# Substitutions in a minibinder against Caur_0522

The target is the bacterial nucleoid-associated protein Caur_0522: MNQRQLMQMAQQMQRQMQKVQEELAATIVEGTAGGGAITVKMNGHREVQSITISPEVVDPDDVEMLQDLLLVAINDASRKAQQLAEERMQPLTGGLKGLF

The starting design is a 76-residue minibinder: MAEFLKKLARQAAARHPEYKPWLDFFIPLFAALGNSPDGGNKDPAYAAIFESMLGPLPADERRRLRRLYERHVRSR

Predicted starting complex, target first:
Amino acid sequence: MNQRQLMQMAQQMQRQMQKVQEELAATIVEGTAGGGAITVKMNGHREVQSITISPEVVDPDDVEMLQDLLLVAINDASRKAQQLAEERMQPLTGGLKGLF
Amino acid sequence: MAEFLKKLARQAAARHPEYKPWLDFFIPLFAALGNSPDGGNKDPAYAAIFESMLGPLPADERRRLRRLYERHVRSR
Repeated sequence: MNQRQLMQMAQQMQRQMQKVQEELAATIVEGTAGGGAITVKMNGHREVQSITISPEVVDPDDVEMLQDLLLVAINDASRKAQQLAEERMQPLTGGLKGLF
Repeated sequence: MAEFLKKLARQAAARHPEYKPWLDFFIPLFAALGNSPDGGNKDPAYAAIFESMLGPLPADERRRLRRLYERHVRSR
């Protein structure tokens, strides 16, 4: 391959990666805890978008339960966001192997 | 230049294993450019491919790699 073809290949892969990064920013995953009493929404970059908490788990005399449920929900969302990012990267990296 | 950029890509992959598949893609590109049949100046192509490699990397790693690249270019 000549210099121009190699530059074009690198730029094409960068554009495909940029699309993946934009798609990850726009795609929401949900982590839950307490049978759905807490929902945490994250995008594919692990940025928290919203948290929903059912009033039934908000007890001033048991703040530790709320904290534990939040930790579970946040970690569940984070794991799903990581899985999403890996899934979106897999077609890109697989295609890269085929180019050589 | 090709050996220098392949070394940078390998070092970056070791520092950031999550980007290793992306960085590994660029190693054969730098090798292929080094062996390119073109007789002209390859520096613009090396720069363009290097910048494409940096795109998805964390900002601090992009800055580190750019500094190393610029130092190498000035030392020639």

The site centres on the target's N-terminal helix, where L6, M7, M9, A10, M13 and M17 form a hydrophobic surface bordered by Q3 and Q14. The target's C-terminal tail adds T93, L96 and F100. The binder meets them mainly through W22, F25, L29 and L33 on helix 2, and A48, I49 and S52 on helix 3.

All structures and outcomes here are computed predictions, so real binding may differ. Each variant is made from, and compared with, the best design so far, called the parent sequence.

## 1. P28K+S52T

Problem: What happens when helix 2 trades a proline for lysine and helix 3 trades a serine for threonine?

Solution: P28K+S52T is predicted to be advantageous and becomes the parent sequence. Binder K28 keeps proline's contact with target F100, while T52 stays against target A10 and Q14 without serine's hydrogen bond. Elsewhere, binder E18 gains a hydrogen bond to target Q82, and Y19 reaches target M89. Removing proline may steady the helix, but neither substitution is tested alone.

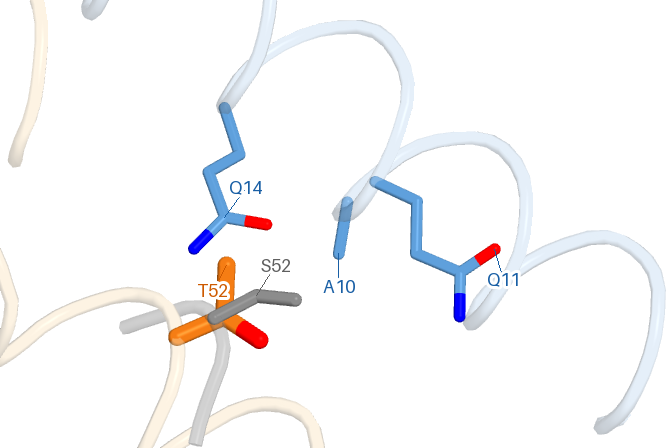
S52T beside target A10, Q11 and Q14, with the old side chain gray, the new one orange and target residues blue. Throughout, dashed lines are the polar contacts of just the one model drawn; some don't hold up in repeat predictions, and the text doesn't count them.

## 2. F25W+K42N

Problem: How does the binder fare with a larger ring at 25 and an amide at 42?

Solution: With F25W+K42N, predicted affinity falls sharply. Like phenylalanine, W25 touches target M9, M13, L96 and F100, and N42 adds a hydrogen bond to the existing contact with target Q3. However, binder P21 loses target T93, and F26 loses target A10. The bulkier ring may displace its neighbours, or losing lysine may be costly.

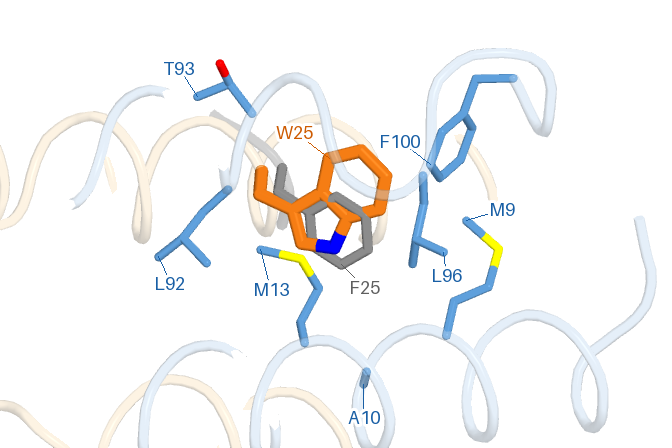
F25W among target M9, M13, L96 and F100.

## 3. F26Y+I49W

Problem: What follows from adding a hydroxyl to binder F26 and placing tryptophan at 49?

Solution: The modelled interface deteriorates with F26Y+I49W. W49 covers the same target residues as isoleucine, L6, M7 and A10, while Y26 gives up phenylalanine's contact with target A10. The space around this small alanine may not suit larger side chains.

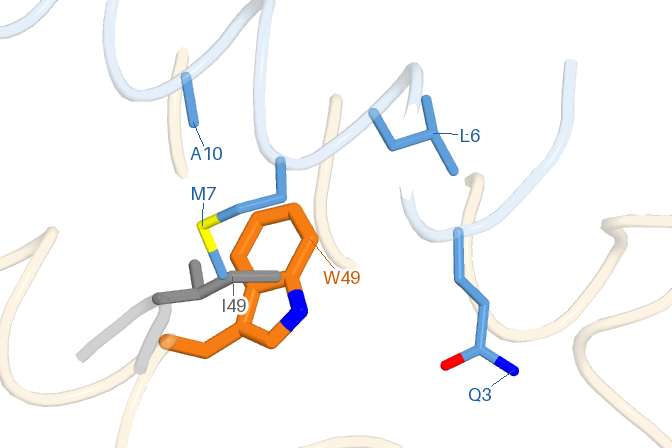
I49W near target L6, M7 and A10, with the old binder laid onto the new pose.

## 4. K42L+I49Y

Problem: How does helix 3 respond to leucine at 42 and tyrosine at 49?

Solution: K42L+I49Y is predicted to be severely damaging. In the parent sequence, K42 lies against target Q3, and I49 against target L6, M7 and A10. The variant cannot be placed reliably, so there are no new contacts to interpret. Tyrosine may be too rigid and bulky for this patch.

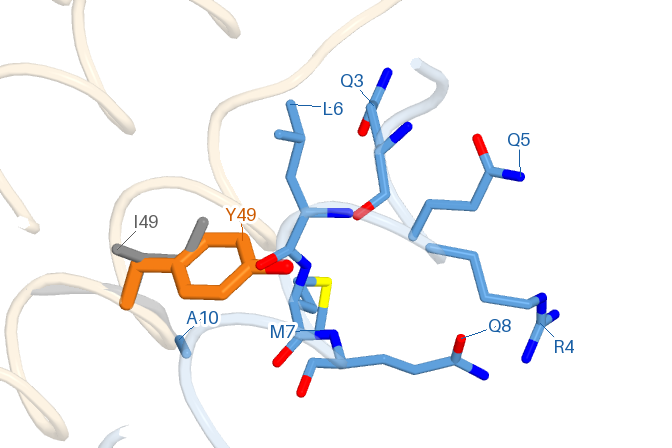
I49Y near target L6, M7 and A10, with the variant laid onto the earlier design's pose.

## 5. F26L+K42S

Problem: What if binder positions 26 and 42 both become smaller?

Solution: F26L+K42S brings a large fall in predicted affinity. L26 lacks phenylalanine's steady contact with target A10, and S42 replaces lysine's packing against target Q3 with a hydrogen bond. Binder L29 also loses target M9. As in variant 2, a new bond to target Q3 does not appear to offset the losses.

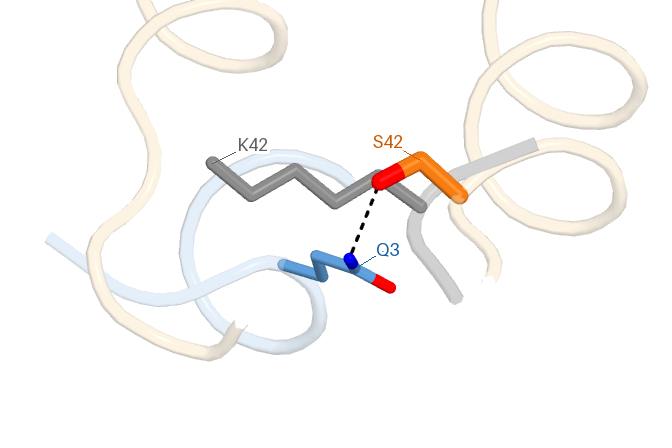
K42S beside target Q3.

## 6. W22Y+I49M

Problem: What do a smaller aromatic at 22 and an unbranched chain at 49 do together?

Solution: The modelled interface improves with W22Y+I49M, and both are carried forward. Y22 keeps target M13 and M17 but releases Q14 and L92, while M49 keeps target L6 and M7 but releases A10. Binder Y19 now reaches target M17 and Q21, and F26 reaches target M13. The smaller ring and flexible methionine may let these neighbours settle closer.

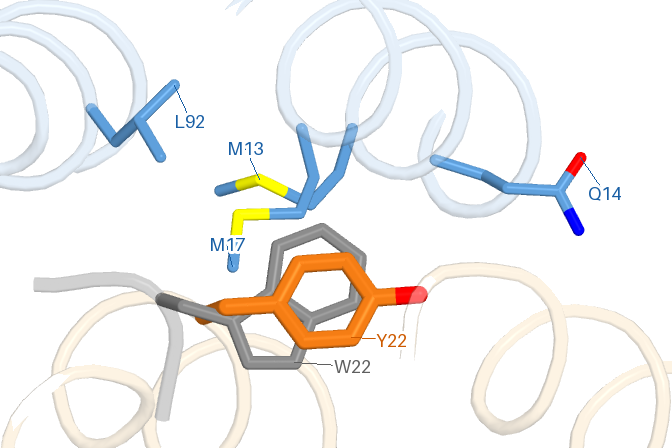
W22Y with target M13, Q14, M17 and L92.

## 7. F25Q+P37D

Problem: What is the effect of polar residues at binder position 25 and loop position 37?

Solution: F25Q+P37D is predicted to be tolerated, leaving the parent sequence in place. Q25 loses the ring's contacts with target M9 and F100, keeps M13 and L96, and hydrogen-bonds to the backbone of target L92 and T93. Those bonds may repay the lost packing. Binder P37 only grazes target M1, and D37 has no lasting partner.

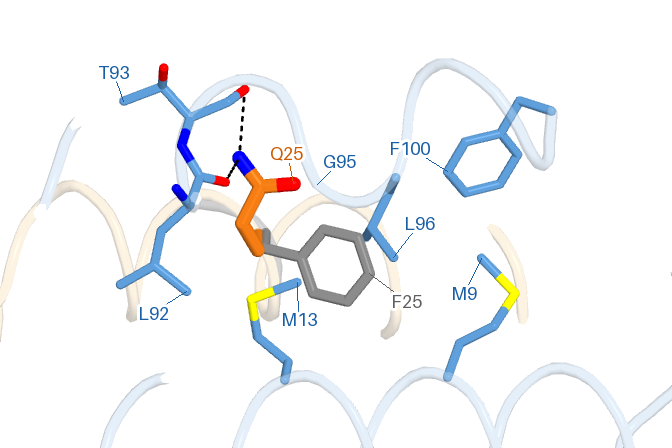
F25Q among target M13, L92, T93 and L96.

## 8. A48F+T52Q

Problem: Does enlarging two side chains on helix 3 change anything?

Solution: A48F+T52Q leaves predicted affinity about level and is not kept. F48 touches only target M7, as alanine does. Q52 retains target A10, Q11 and Q14, without the backbone hydrogen bond that T52 makes to Q14 in the parent sequence. The extra atoms find no new partners, which may explain the lack of change.

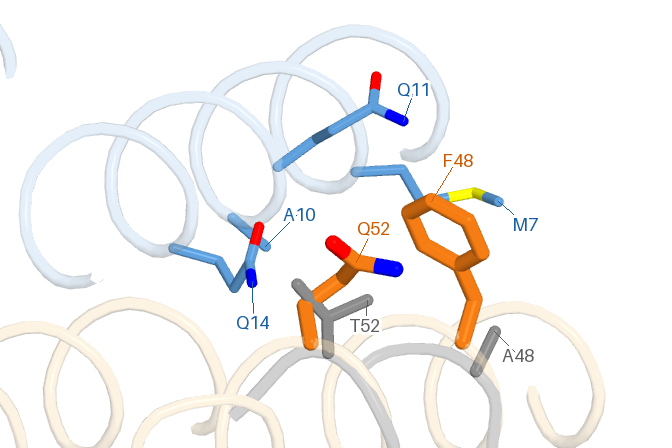
A48F+T52Q facing target M7, A10, Q11 and Q14.

## 9. F25Y+L29D

Problem: How do tyrosine at 25 and aspartate at 29, a helical turn apart, affect the design?

Solution: F25Y+L29D is predicted to be highly damaging, and no dependable binding arrangement emerges. In the parent sequence, F25 and L29 share target M9 and F100, and L29 also meets target A10. Burying a charge among these nonpolar groups is the likelier problem, although tyrosine may contribute.

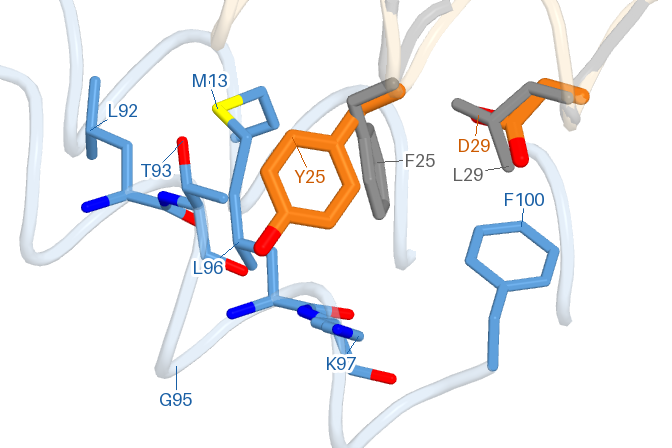
F25Y+L29D near target M13, L96 and F100, with the variant laid onto the earlier design's pose.

## 10. E18Q+F25Q

Problem: What if glutamine at 25 is paired with removal of the charge at 18?

Solution: With E18Q+F25Q, predicted affinity holds steady, and the parent sequence stays. Binder residue 18 only brushes target M89 in either form. Q25 keeps just M13 of the ring's target partners but again bonds to the backbone of target L92, suggesting another even trade.

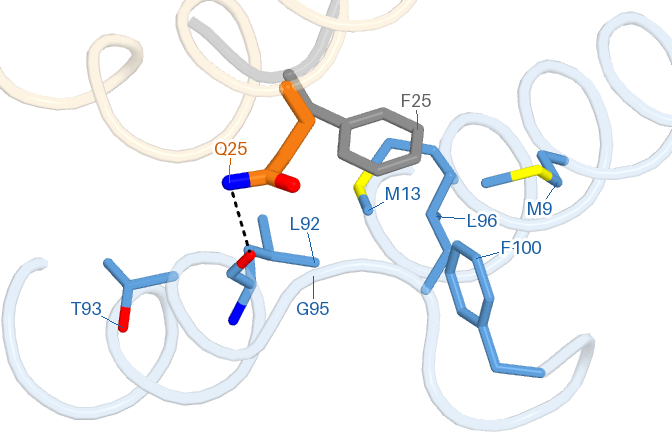
F25Q with target M9, M13, L92 and F100.

## 11. P21W+F26M

Problem: How does helix 2 fare when it gains an aromatic ring at 21 and gives one up at 26?

Solution: Predicted affinity falls with P21W+F26M. Despite its size, W21 touches only target T93, whereas proline also meets M89. M26 holds target A10 but loses phenylalanine's contact with M13. Either loss of methionine packing could account for the decline.

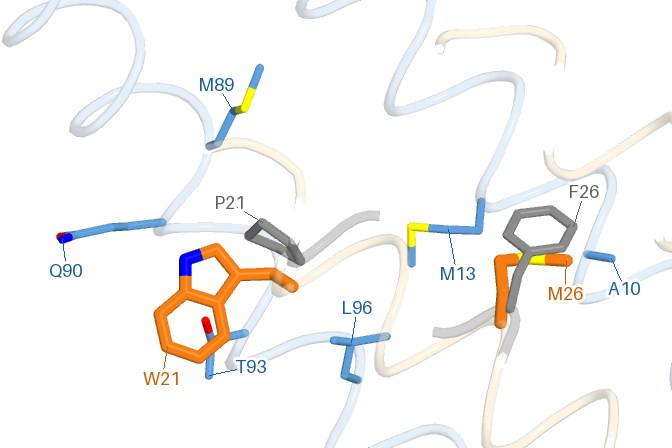
P21W+F26M near target A10, M13, M89 and T93.

## 12. Y22W+A31D

Problem: What happens when tryptophan returns to 22, together with aspartate at 31?

Solution: Y22W+A31D is predicted to be tolerated but is not adopted. W22 regains target Q14 alongside M13 and M17, while binder F26 loses target M13. Position 31 makes no stable contact with the target before or after, which probably makes its charge harmless. The result cautions against crediting tyrosine alone for variant 6.

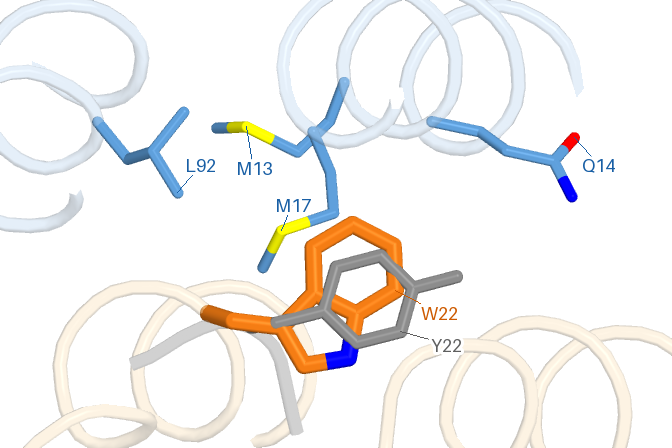
Y22W beside target M13, Q14 and M17.

## 13. Y22L+L33E

Problem: What comes of leucine at 22 and glutamate at 33, both on helix 2?

Solution: Under Y22L+L33E, the modelled interface deteriorates greatly. L22 keeps target M13 and M17 and adds M89. E33 hydrogen-bonds to target Q3 but puts a charge against target L6, where leucine offers a nonpolar surface. Binder M49 loses target L6, and Y19 loses target M17. Both the new charge and the missing ring are plausible causes.

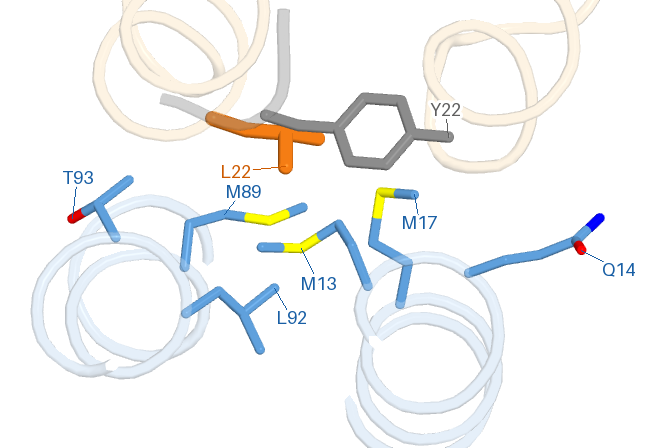
Y22L among target M13, M17 and M89.

## 14. F25D+M49R

Problem: How does the interface respond to an acid at binder position 25 and a base at 49?

Solution: F25D+M49R sends predicted affinity steeply down, leaving the binder's placement uncertain. The parent sequence sets F25 against target M9, M13, L96 and F100, and M49 against target L6 and M7. Charged groups would probably have to shed water there without finding an opposite charge.

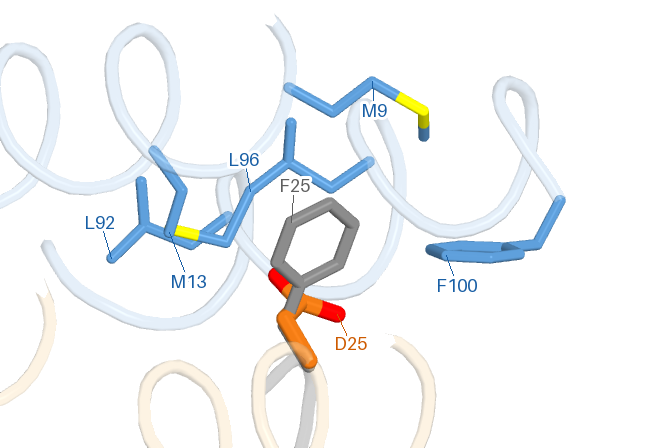
F25D near target M9, M13, L96 and F100, with the variant laid onto the earlier design's pose.

## 15. P21F+F25Q

Problem: What if phenylalanine appears at 21 while glutamine replaces it at 25?

Solution: Predicted affinity rises with P21F+F25Q, which becomes the parent sequence. Where proline touches target M89 and T93, F21 lies along target P91, L96, K97 and G98. Q25 keeps target M13 and trades the ring's other contacts for a hydrogen bond to the backbone of target L99, a residue that binder L29 now also touches. Since F25Q is neutral in its other pairings, the gain probably comes from F21 or from the combination.

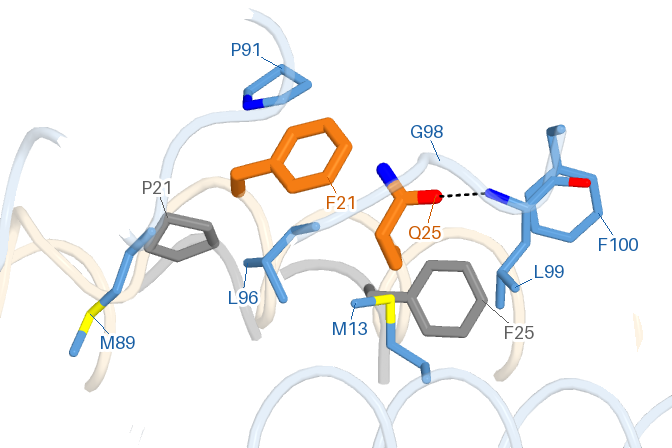
P21F+F25Q with target M13, P91, L96, G98 and L99.

## 16. F26H+T52Y

Problem: How do histidine at 26 and tyrosine at 52 suit the target helix?

Solution: F26H+T52Y is predicted to be very damaging, and the complex is too uncertain for contacts to explain why. In the parent sequence, F26 meets target A10 and M13, while T52 fits against target M7, A10, Q11 and Q14. Histidine may be too polar for the first spot, or tyrosine too large for the second.

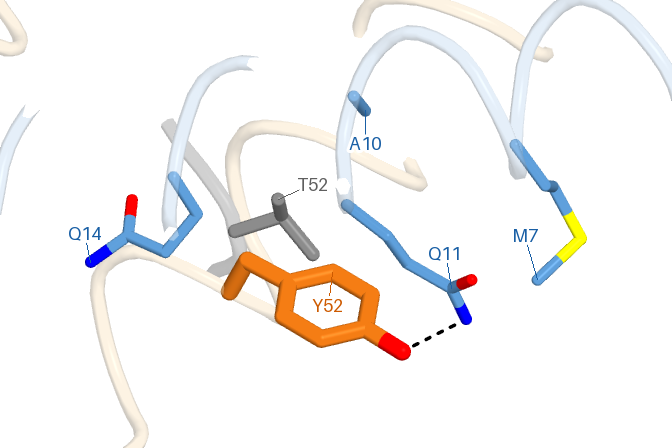
T52Y facing target M7, A10, Q11 and Q14.

## 17. P37V+E51G

Problem: What do valine in the binder's loop and glycine in helix 3 do at the rim of the interface?

Solution: P37V+E51G makes the modelled interface deteriorate sharply. Before and after, residue 37 merely skims target M1, and residue 51 target Q14. Farther away, binder E18 loses target E86, and L29 loses target L99. The local contacts explain little, but glycine may loosen the helix, and removing proline may relax the loop.

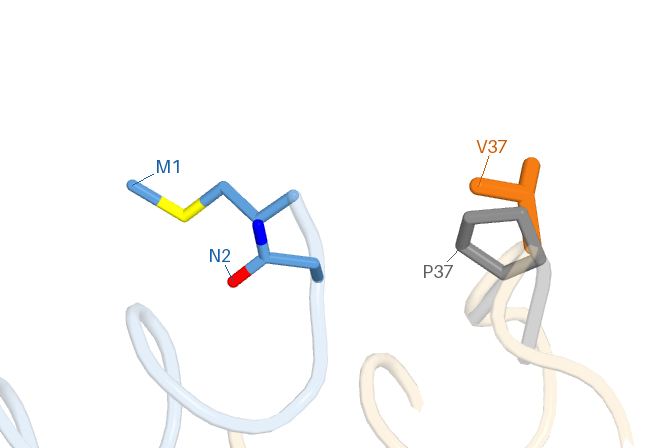
P37V beside target M1 and N2.

## The resulting design and what the target favors

The best design is variant 15, carrying P21F+W22Y+F25Q+P28K+I49M+S52T: MAEFLKKLARQAAARHPEYKFYLDQFIKLFAALGNSPDGGNKDPAYAAMFETMLGPLPADERRRLRRLYERHVRSR

Its interface is modelled with confidence, and it is predicted to be far better than the starting design.

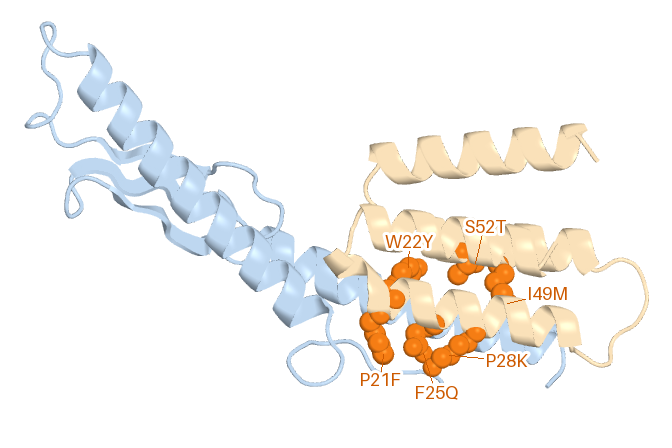
The final complex, with the target pale blue, the binder pale orange and side chains that differ from the start as orange spheres.

Along the target's N-terminal helix, the predictions favor a nonpolar binder face: F26 against target A10 and M13, L29 against M9 and A10, L33 against L6, and flexible M49 against L6, M7 and A10. Tyrosine or tryptophan at binder position 22 suits target M13 and M17, and threonine or glutamine at 52 suits the patch around target Q14. At the target's tail, they favor binder F21 paired with Q25, whose neutral amide can bond to the loop backbone.

The predictions disfavor variants that put charges at binder positions 25, 29, 33 or 49, place aromatic rings at 49, or replace F26 or K42. They also favor keeping the peripheral P37 and E51 over valine and glycine. Because every substitution is tested in a pair, these preferences for single positions remain inferences.